# Shaping a minibinder against a RelE/ParE family toxin

How does a small protein hold on to a surface where oily side chains sit among charges and polar backbone? Burying the oily parts is favorable, but every polar group buried with them gives up water and needs a new partner. That was the problem posed by our target, a type II toxin-antitoxin system RelE/ParE family toxin from the Rhizobium/Agrobacterium group.

Target sequence: MKLRISPAAAAYIRAERAYLARLDKRAAASMIQQMRRTMEMLLQFPDAGKALEMPAGARRFSTAPYVLDYDVTDGILEILIIRHARQLDPNMVCDVEDSFEDD

Starting binder, 92 residues: SFLKKIMPELLEILKKYNKELYKSFKNLMEFIEENPDFTEKTFVRAFKSFLKKHPDLIPIEILEDFKKNNPDNHPVTKKLLKELEKVLKKKQ

Structure prediction before any mutation:
Amino acid sequence: MKLRISPAAAAYIRAERAYLARLDKRAAASMIQQMRRTMEMLLQFPDAGKALEMPAGARRFSTAPYVLDYDVTDGILEILIIRHARQLDPNMVCDVEDSFEDD
Amino acid sequence: SFLKKIMPELLEILKKYNKELYKSFKNLMEFIEENPDFTEKTFVRAFKSFLKKHPDLIPIEILEDFKKNNPDNHPVTKKLLKELEKVLKKKQ
């Protein structure tokens, strides 16, 4: 399976790295490692994210403080959008559930 | 938590049957320890995804060892056993 990072997701990572590096270079490096480890995990376990209704086939994975939307098509895992979880409604990041489900 | 309780036993079972599978799940467990937002539901989804992709990596014997090491009813373990049985039925 191949990894692809959308222009929007790549721009987010660059901006976040630059922002964090002005505050603490170790924080910037930690964020880059976090993103790399998350994408490596998703390549091995592409169904780990919660399935989204729109767009069809997209999934969402949370790794605080970030949320990644991605899809898998024709053997390519593409990171579509990355955003800070603070920008999301707490109900949209629903980690408290009463049962296990198939996606 | 549940994952801390069964993780050593699960990894030993996987190591016994398949080194590649063991390495993949060891990496997943390390990721879980580093990411506090990772939930048991997310683990079950990841496990199901892996089993679908790699049905040839799972010997039927692993199902029986898994049942022996978890005779009691944790919801995550029940779901894992159900997913193993689905994959093994298709493999026959």

All structures and binding outcomes here were computed, and none was measured. At each step a script made substitutions in the binder, and the result was compared with the current lead, initially the starting design.

## 1. E34F and R45L

Hydrophobic residues replaced a glutamate in helix 2 and an arginine in helix 3. The starting binder had no reliable placement, so neither had known partners. The modelled interaction got weaker, and we kept the original. The variant was also unplaced, leaving no contacts to explain why.

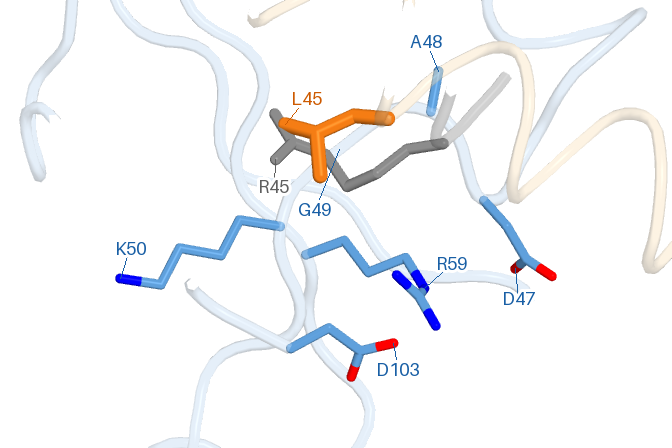
R45L near target D47, K50 and R59, with the old side chain gray, the new one orange and target residues blue. Only one of the repeated predictions is pictured each time, with dashes for its possible hydrogen bonds; the text goes by what most predictions agree on, which may be fewer bonds.

## 2. E30Q, E34Y, R45Q and P75V

Three charges were neutralized and a helix 5 proline became valine, again without known contacts. Predicted binding weakened, and the start remained the current lead. The binding mode was still too uncertain to suggest a cause.

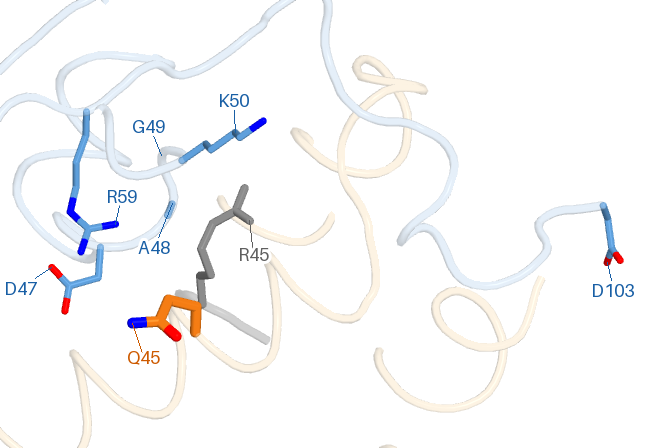
R45Q near target D47, K50 and R59.

## 3. T42Q

A helix 3 threonine, its partners unknown, became glutamine. The modelled interaction got stronger, and this became the current lead. The binder now had a credible position, with Q42 lying against target F61 and hydrogen bonding to the backbone of target S62. Glutamine's longer reach probably allowed both.

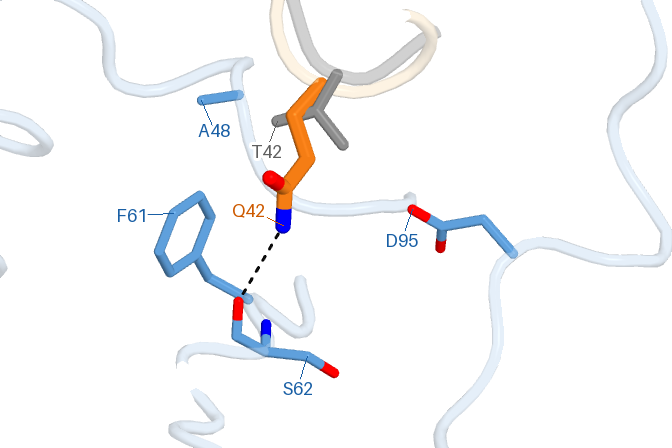
T42Q with target F61 and S62.

## 4. D37S

Binder D37, in the loop between helices 2 and 3, hydrogen bonded to the backbone of target A64. With serine there, computed binding strengthened, and we carried it forward. S37 kept the bond and also nestled against A64. A small neutral hydroxyl is plausibly easier to bury than a carboxylate.

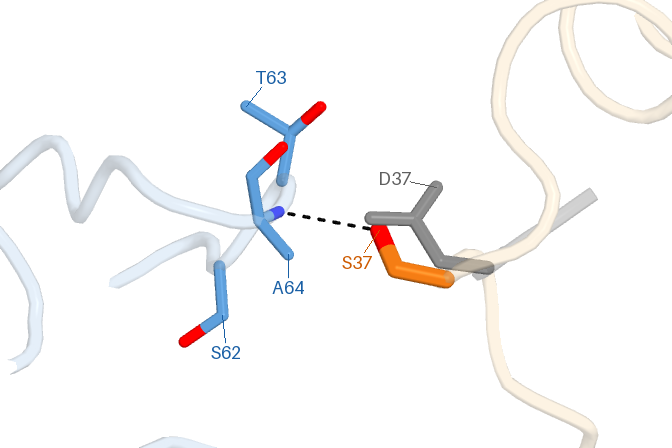
D37S with target S62, T63 and A64.

## 5. V44Q

Glutamine replaced a helix 3 valine that rested on target F100. The modelled interaction held level, so the current lead stood. Q44 found no lasting partner, and binder V76 also left F100, suggesting that these contacts contributed little.

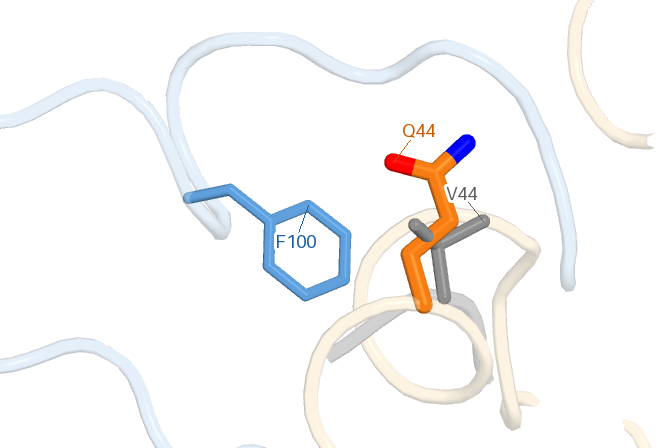
V44Q with target F100.

## 6. K86R

In helix 5, binder K86 formed a salt bridge with target D103. Arginine left predicted binding essentially unchanged and was not adopted. The bridge disappeared, apparently at little cost, as is common for ion pairs exposed to water.

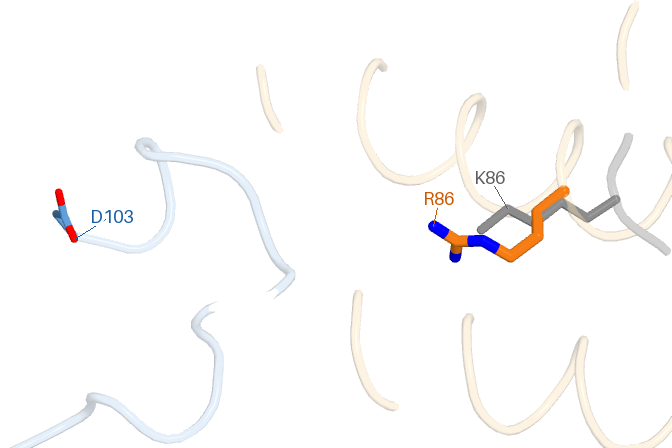
K86R with target D103.

## 7. S37I and E83N

Binder S37 bonded to target A64, while binder E83, in helix 5, sat near the like charge of target D103. The modelled interaction became far weaker, and we dropped both substitutions. The binder no longer docked convincingly. Isoleucine, branched and without a hydroxyl, was the likelier cause, though it was not tested alone.

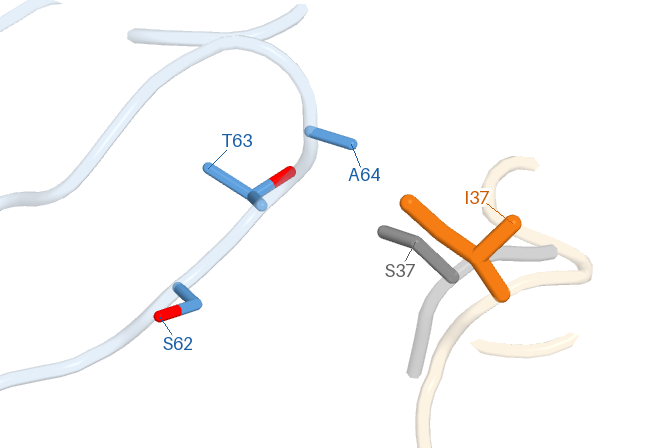
S37I with target S62, T63 and A64.

## 8. E30N and R45G

Binder E30, in helix 2, only grazed target R37. Binder R45 was busy: it lay along target A48, G49 and K50, bonded to the backbone at A48 and G49, and paired with target D98, but stood near the positive target R59.

The modelled interaction got far stronger, giving a new current lead. N30 still grazed target R37, G45 merely brushed target D47 and A48, and binder F25 and L28 lost contact with target F45 and M41, respectively. These contacts did not explain the gain. Leucine and glutamine at 45 had also removed the charge, in variants that fared worse, so perhaps glycine helped by making room. Its share could not be separated from that of E30N.

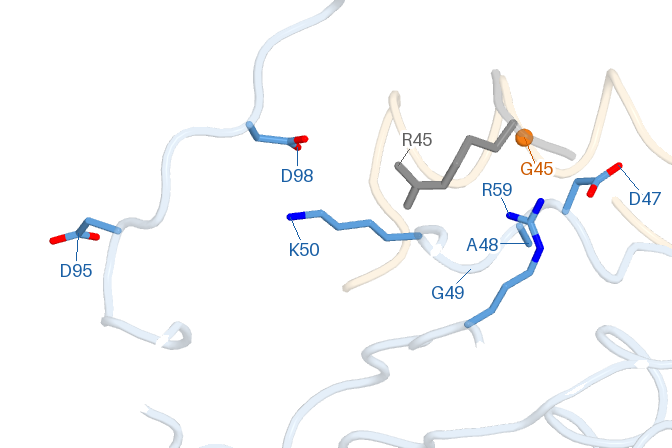
R45G with target D47, A48, G49, K50, R59 and D98.

## 9. S37A, F50L, K78N and K82E

Binder S37 held the target A64 backbone, and binder F50, in helix 3, touched target F45. In helix 5, K78 had no regular partner and K82 skimmed target D103.

Predicted binding fell sharply, and the set was discarded. A37 lost its contact, L50 still touched target F45, and N78 and E82 held nothing. Binder F31 shifted from target R37, T38 and F61 toward F45. Losing the serine's bond may have let helix 2 slip, but no single substitution could be blamed.

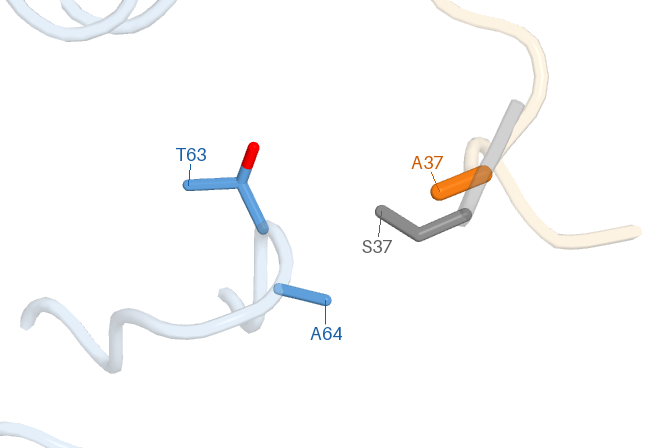
S37A with target T63 and A64.

## 10. F31Y

Binder F31, in helix 2, sat against target R37, T38, M41 and F61. Tyrosine made no appreciable difference to the modelled interaction, and the current lead stayed. Y31 kept those contacts and hydrogen bonded to target T38, perhaps just repaying the cost of taking its hydroxyl out of water.

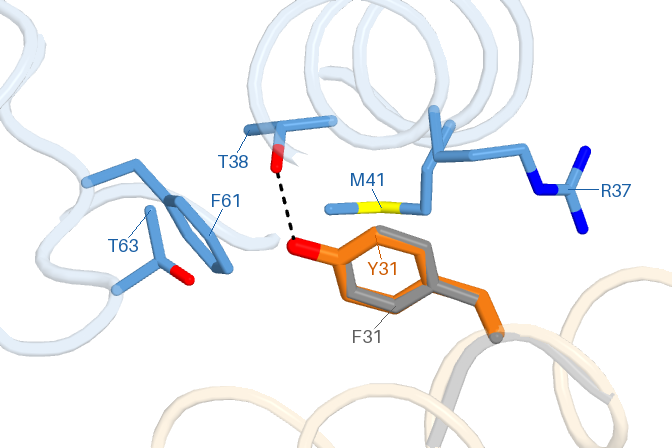
F31Y with target R37, T38, M41 and F61.

## 11. M7I, N27F, F31Y and N70L

Binder M7 in helix 1 and N70 in a loop had no steady partners. In helix 2, N27 hardly reached target Q44, and F31 occupied its site beside target M41.

The modelled interaction strengthened, and all four were carried forward. F27 spread across target E40, M41, Q44 and F45, and Y31 again bonded to target T38. Binder K53 gained a bond to target Q44, while binder A46 left target A48. Since I7 and L70 made no lasting contact and F31Y alone had been neutral, the new ring at 27 was the likeliest contributor.

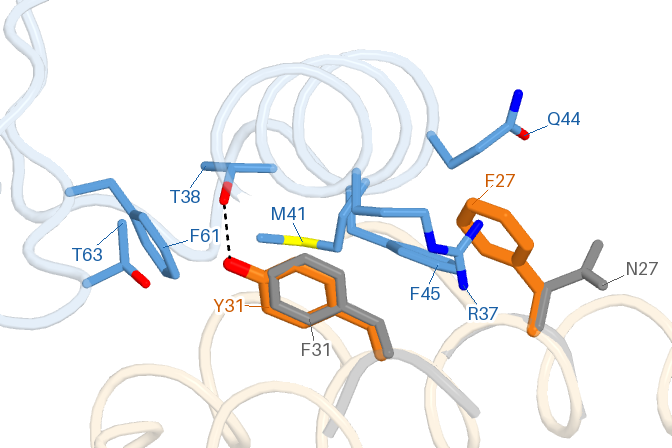
F31Y and N27F with target T38, M41, Q44, F45 and F61.

## 12. L28I, Y31N, T39K and A46T

Binder L28 in helix 2 and A46 in helix 3 both touched target F45, Y31 covered target M41 and its neighbors, and loop residue T39 was unengaged. A much weaker modelled interaction followed, and the current lead was retained. No dependable binding mode remained. Removing the ring and adding branched side chains beside target F45 could both have hurt.

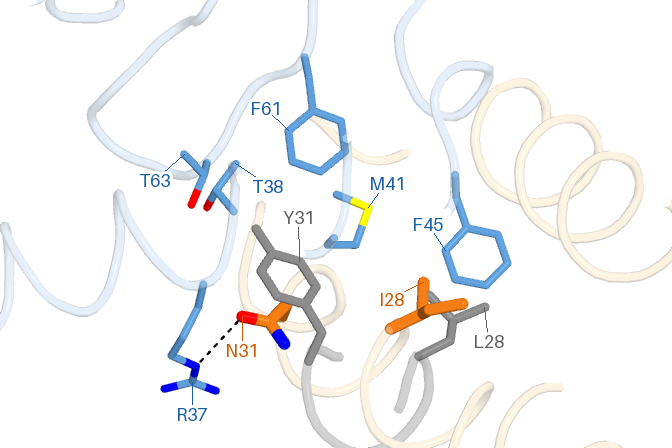
Y31N and L28I with target M41, F45 and F61.

## 13. K79R

Binder K79, in helix 5, leaned on target F100. With arginine, computed binding stayed about the same, so we kept lysine. R79 had no persistent contact, again suggesting that target F100 offered little grip.

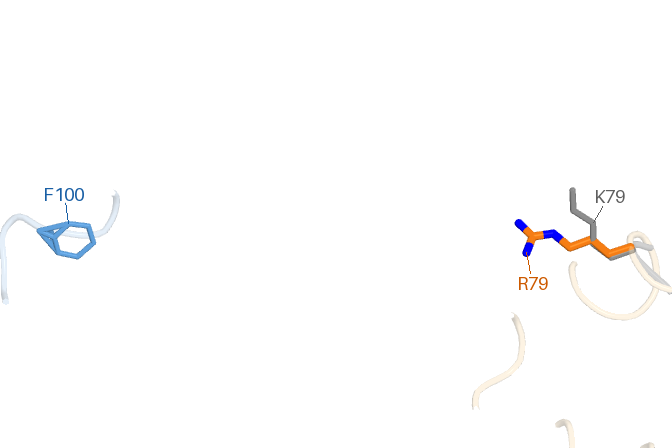
K79R with target F100.

## 14. Q42N and A46I

Binder Q42 contacted target F61 and the S62 backbone, and binder A46 met target F45. The modelled interaction weakened, and neither substitution was kept. N42 still touched F61 but bonded to the target A48 backbone instead, and I46 touched target F45 and A48. Binder S24 and F25 moved onto target F45 as binder F27 and S49 came off it. A shorter amide and a bulkier neighbor may together have tilted the interface.

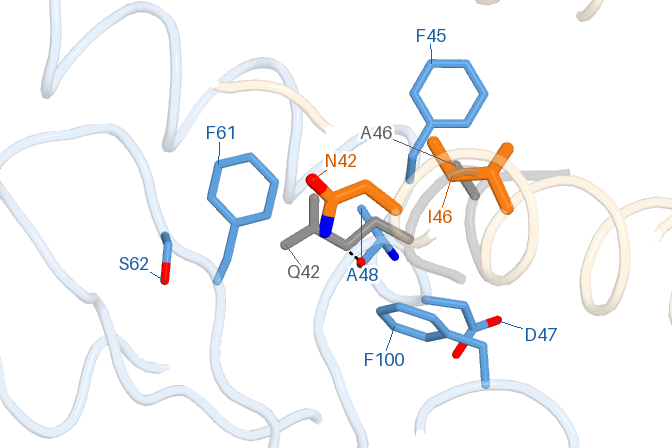
Q42N and A46I with target F45, A48, F61 and S62.

## 15. N30Y, Y31S, E34Y and S37M

Binder N30 grazed target R37, binder E34 formed a salt bridge with it, Y31 lay alongside, and binder S37 held target A64. Predicted binding got far weaker, leaving the current lead in place. Y30 found no partner, S31 retained only target M41, Y34 touched target R37 without the bridge, and M37 scarcely reached A64. The lost ring and polar bonds probably all mattered.

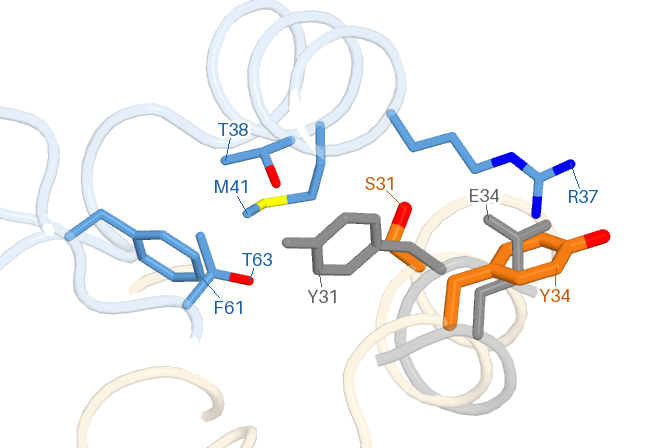
Y31S and E34Y with target R37, T38, M41 and F61.

## 16. K41R

Binder K41, in helix 3, lay against target D98 in a salt bridge. Arginine neither strengthened nor weakened the modelled interaction noticeably and was set aside. R41 only brushed target K50, and binder S37 fitted less closely against target A64. The bridge appeared dispensable.

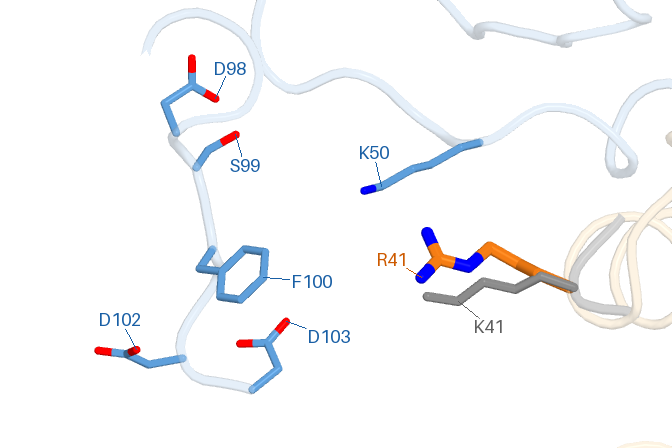
K41R with target K50 and D98.

## 17. K41G

Here the lysine paired with target D98 lost its whole side chain. Computed binding was much as before, and the current lead stood. G41 had no steady contact, so both variants implied that this ion pair added little.

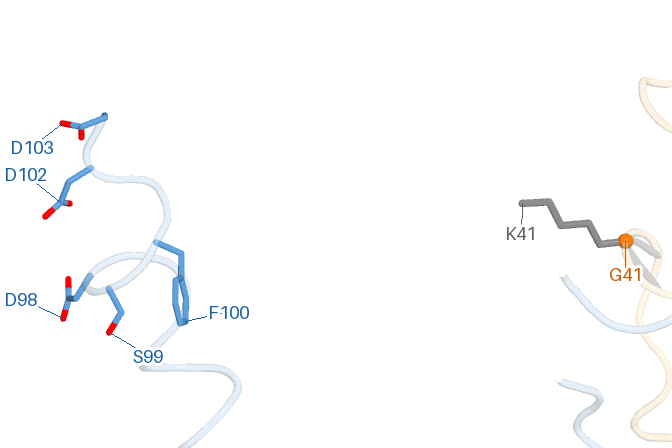
K41G with target D98, S99 and F100.

## What this target wants from a binder

The best design came from step 11 and carried M7I, N27F, E30N, F31Y, D37S, T42Q, R45G and N70L. It docked with confidence, and its modelled interaction was far stronger than the starting design's.

Final binder: SFLKKIIPELLEILKKYNKELYKSFKFLMNYIEENPSFTEKQFVGAFKSFLKKHPDLIPIEILEDFKKNLPDNHPVTKKLLKELEKVLKKKQ

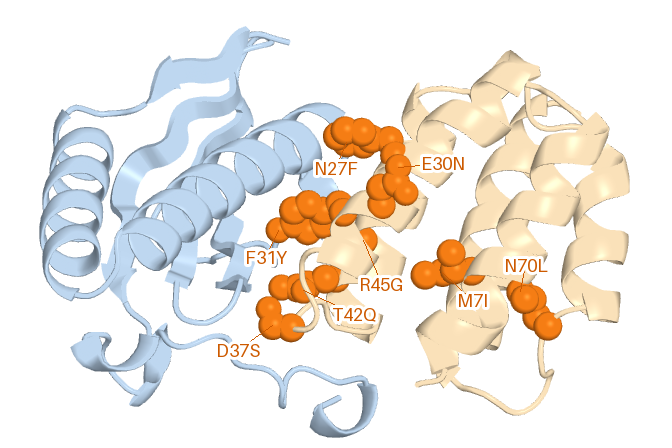
The final complex, with the target pale blue, the binder pale orange and side chains that differ from the start as orange spheres.

The predictions favored covering target M41, F45 and F61 with aromatic rings: phenylalanine at binder 27, and phenylalanine or tyrosine at 31, supported by binder L28, F38, A46 and F50. They also favored polar side chains sized to reach the target backbone, with serine at binder 37 for A64 and glutamine at 42 for S62. These two had the clearest evidence, each having helped alone. Glycine at binder 45 was favored in company with asparagine at 30.

Variants that replaced serine 37 with a nonpolar residue, removed the ring at 31 or enlarged alanine 46 all had weaker predicted binding, though always alongside other substitutions. Individual contacts with target D98, F100 and D103 could be lost at little cost. The predictions therefore favored a close fit around the central hydrophobic patch and its neighboring backbone over refining contacts with the target's acidic tail.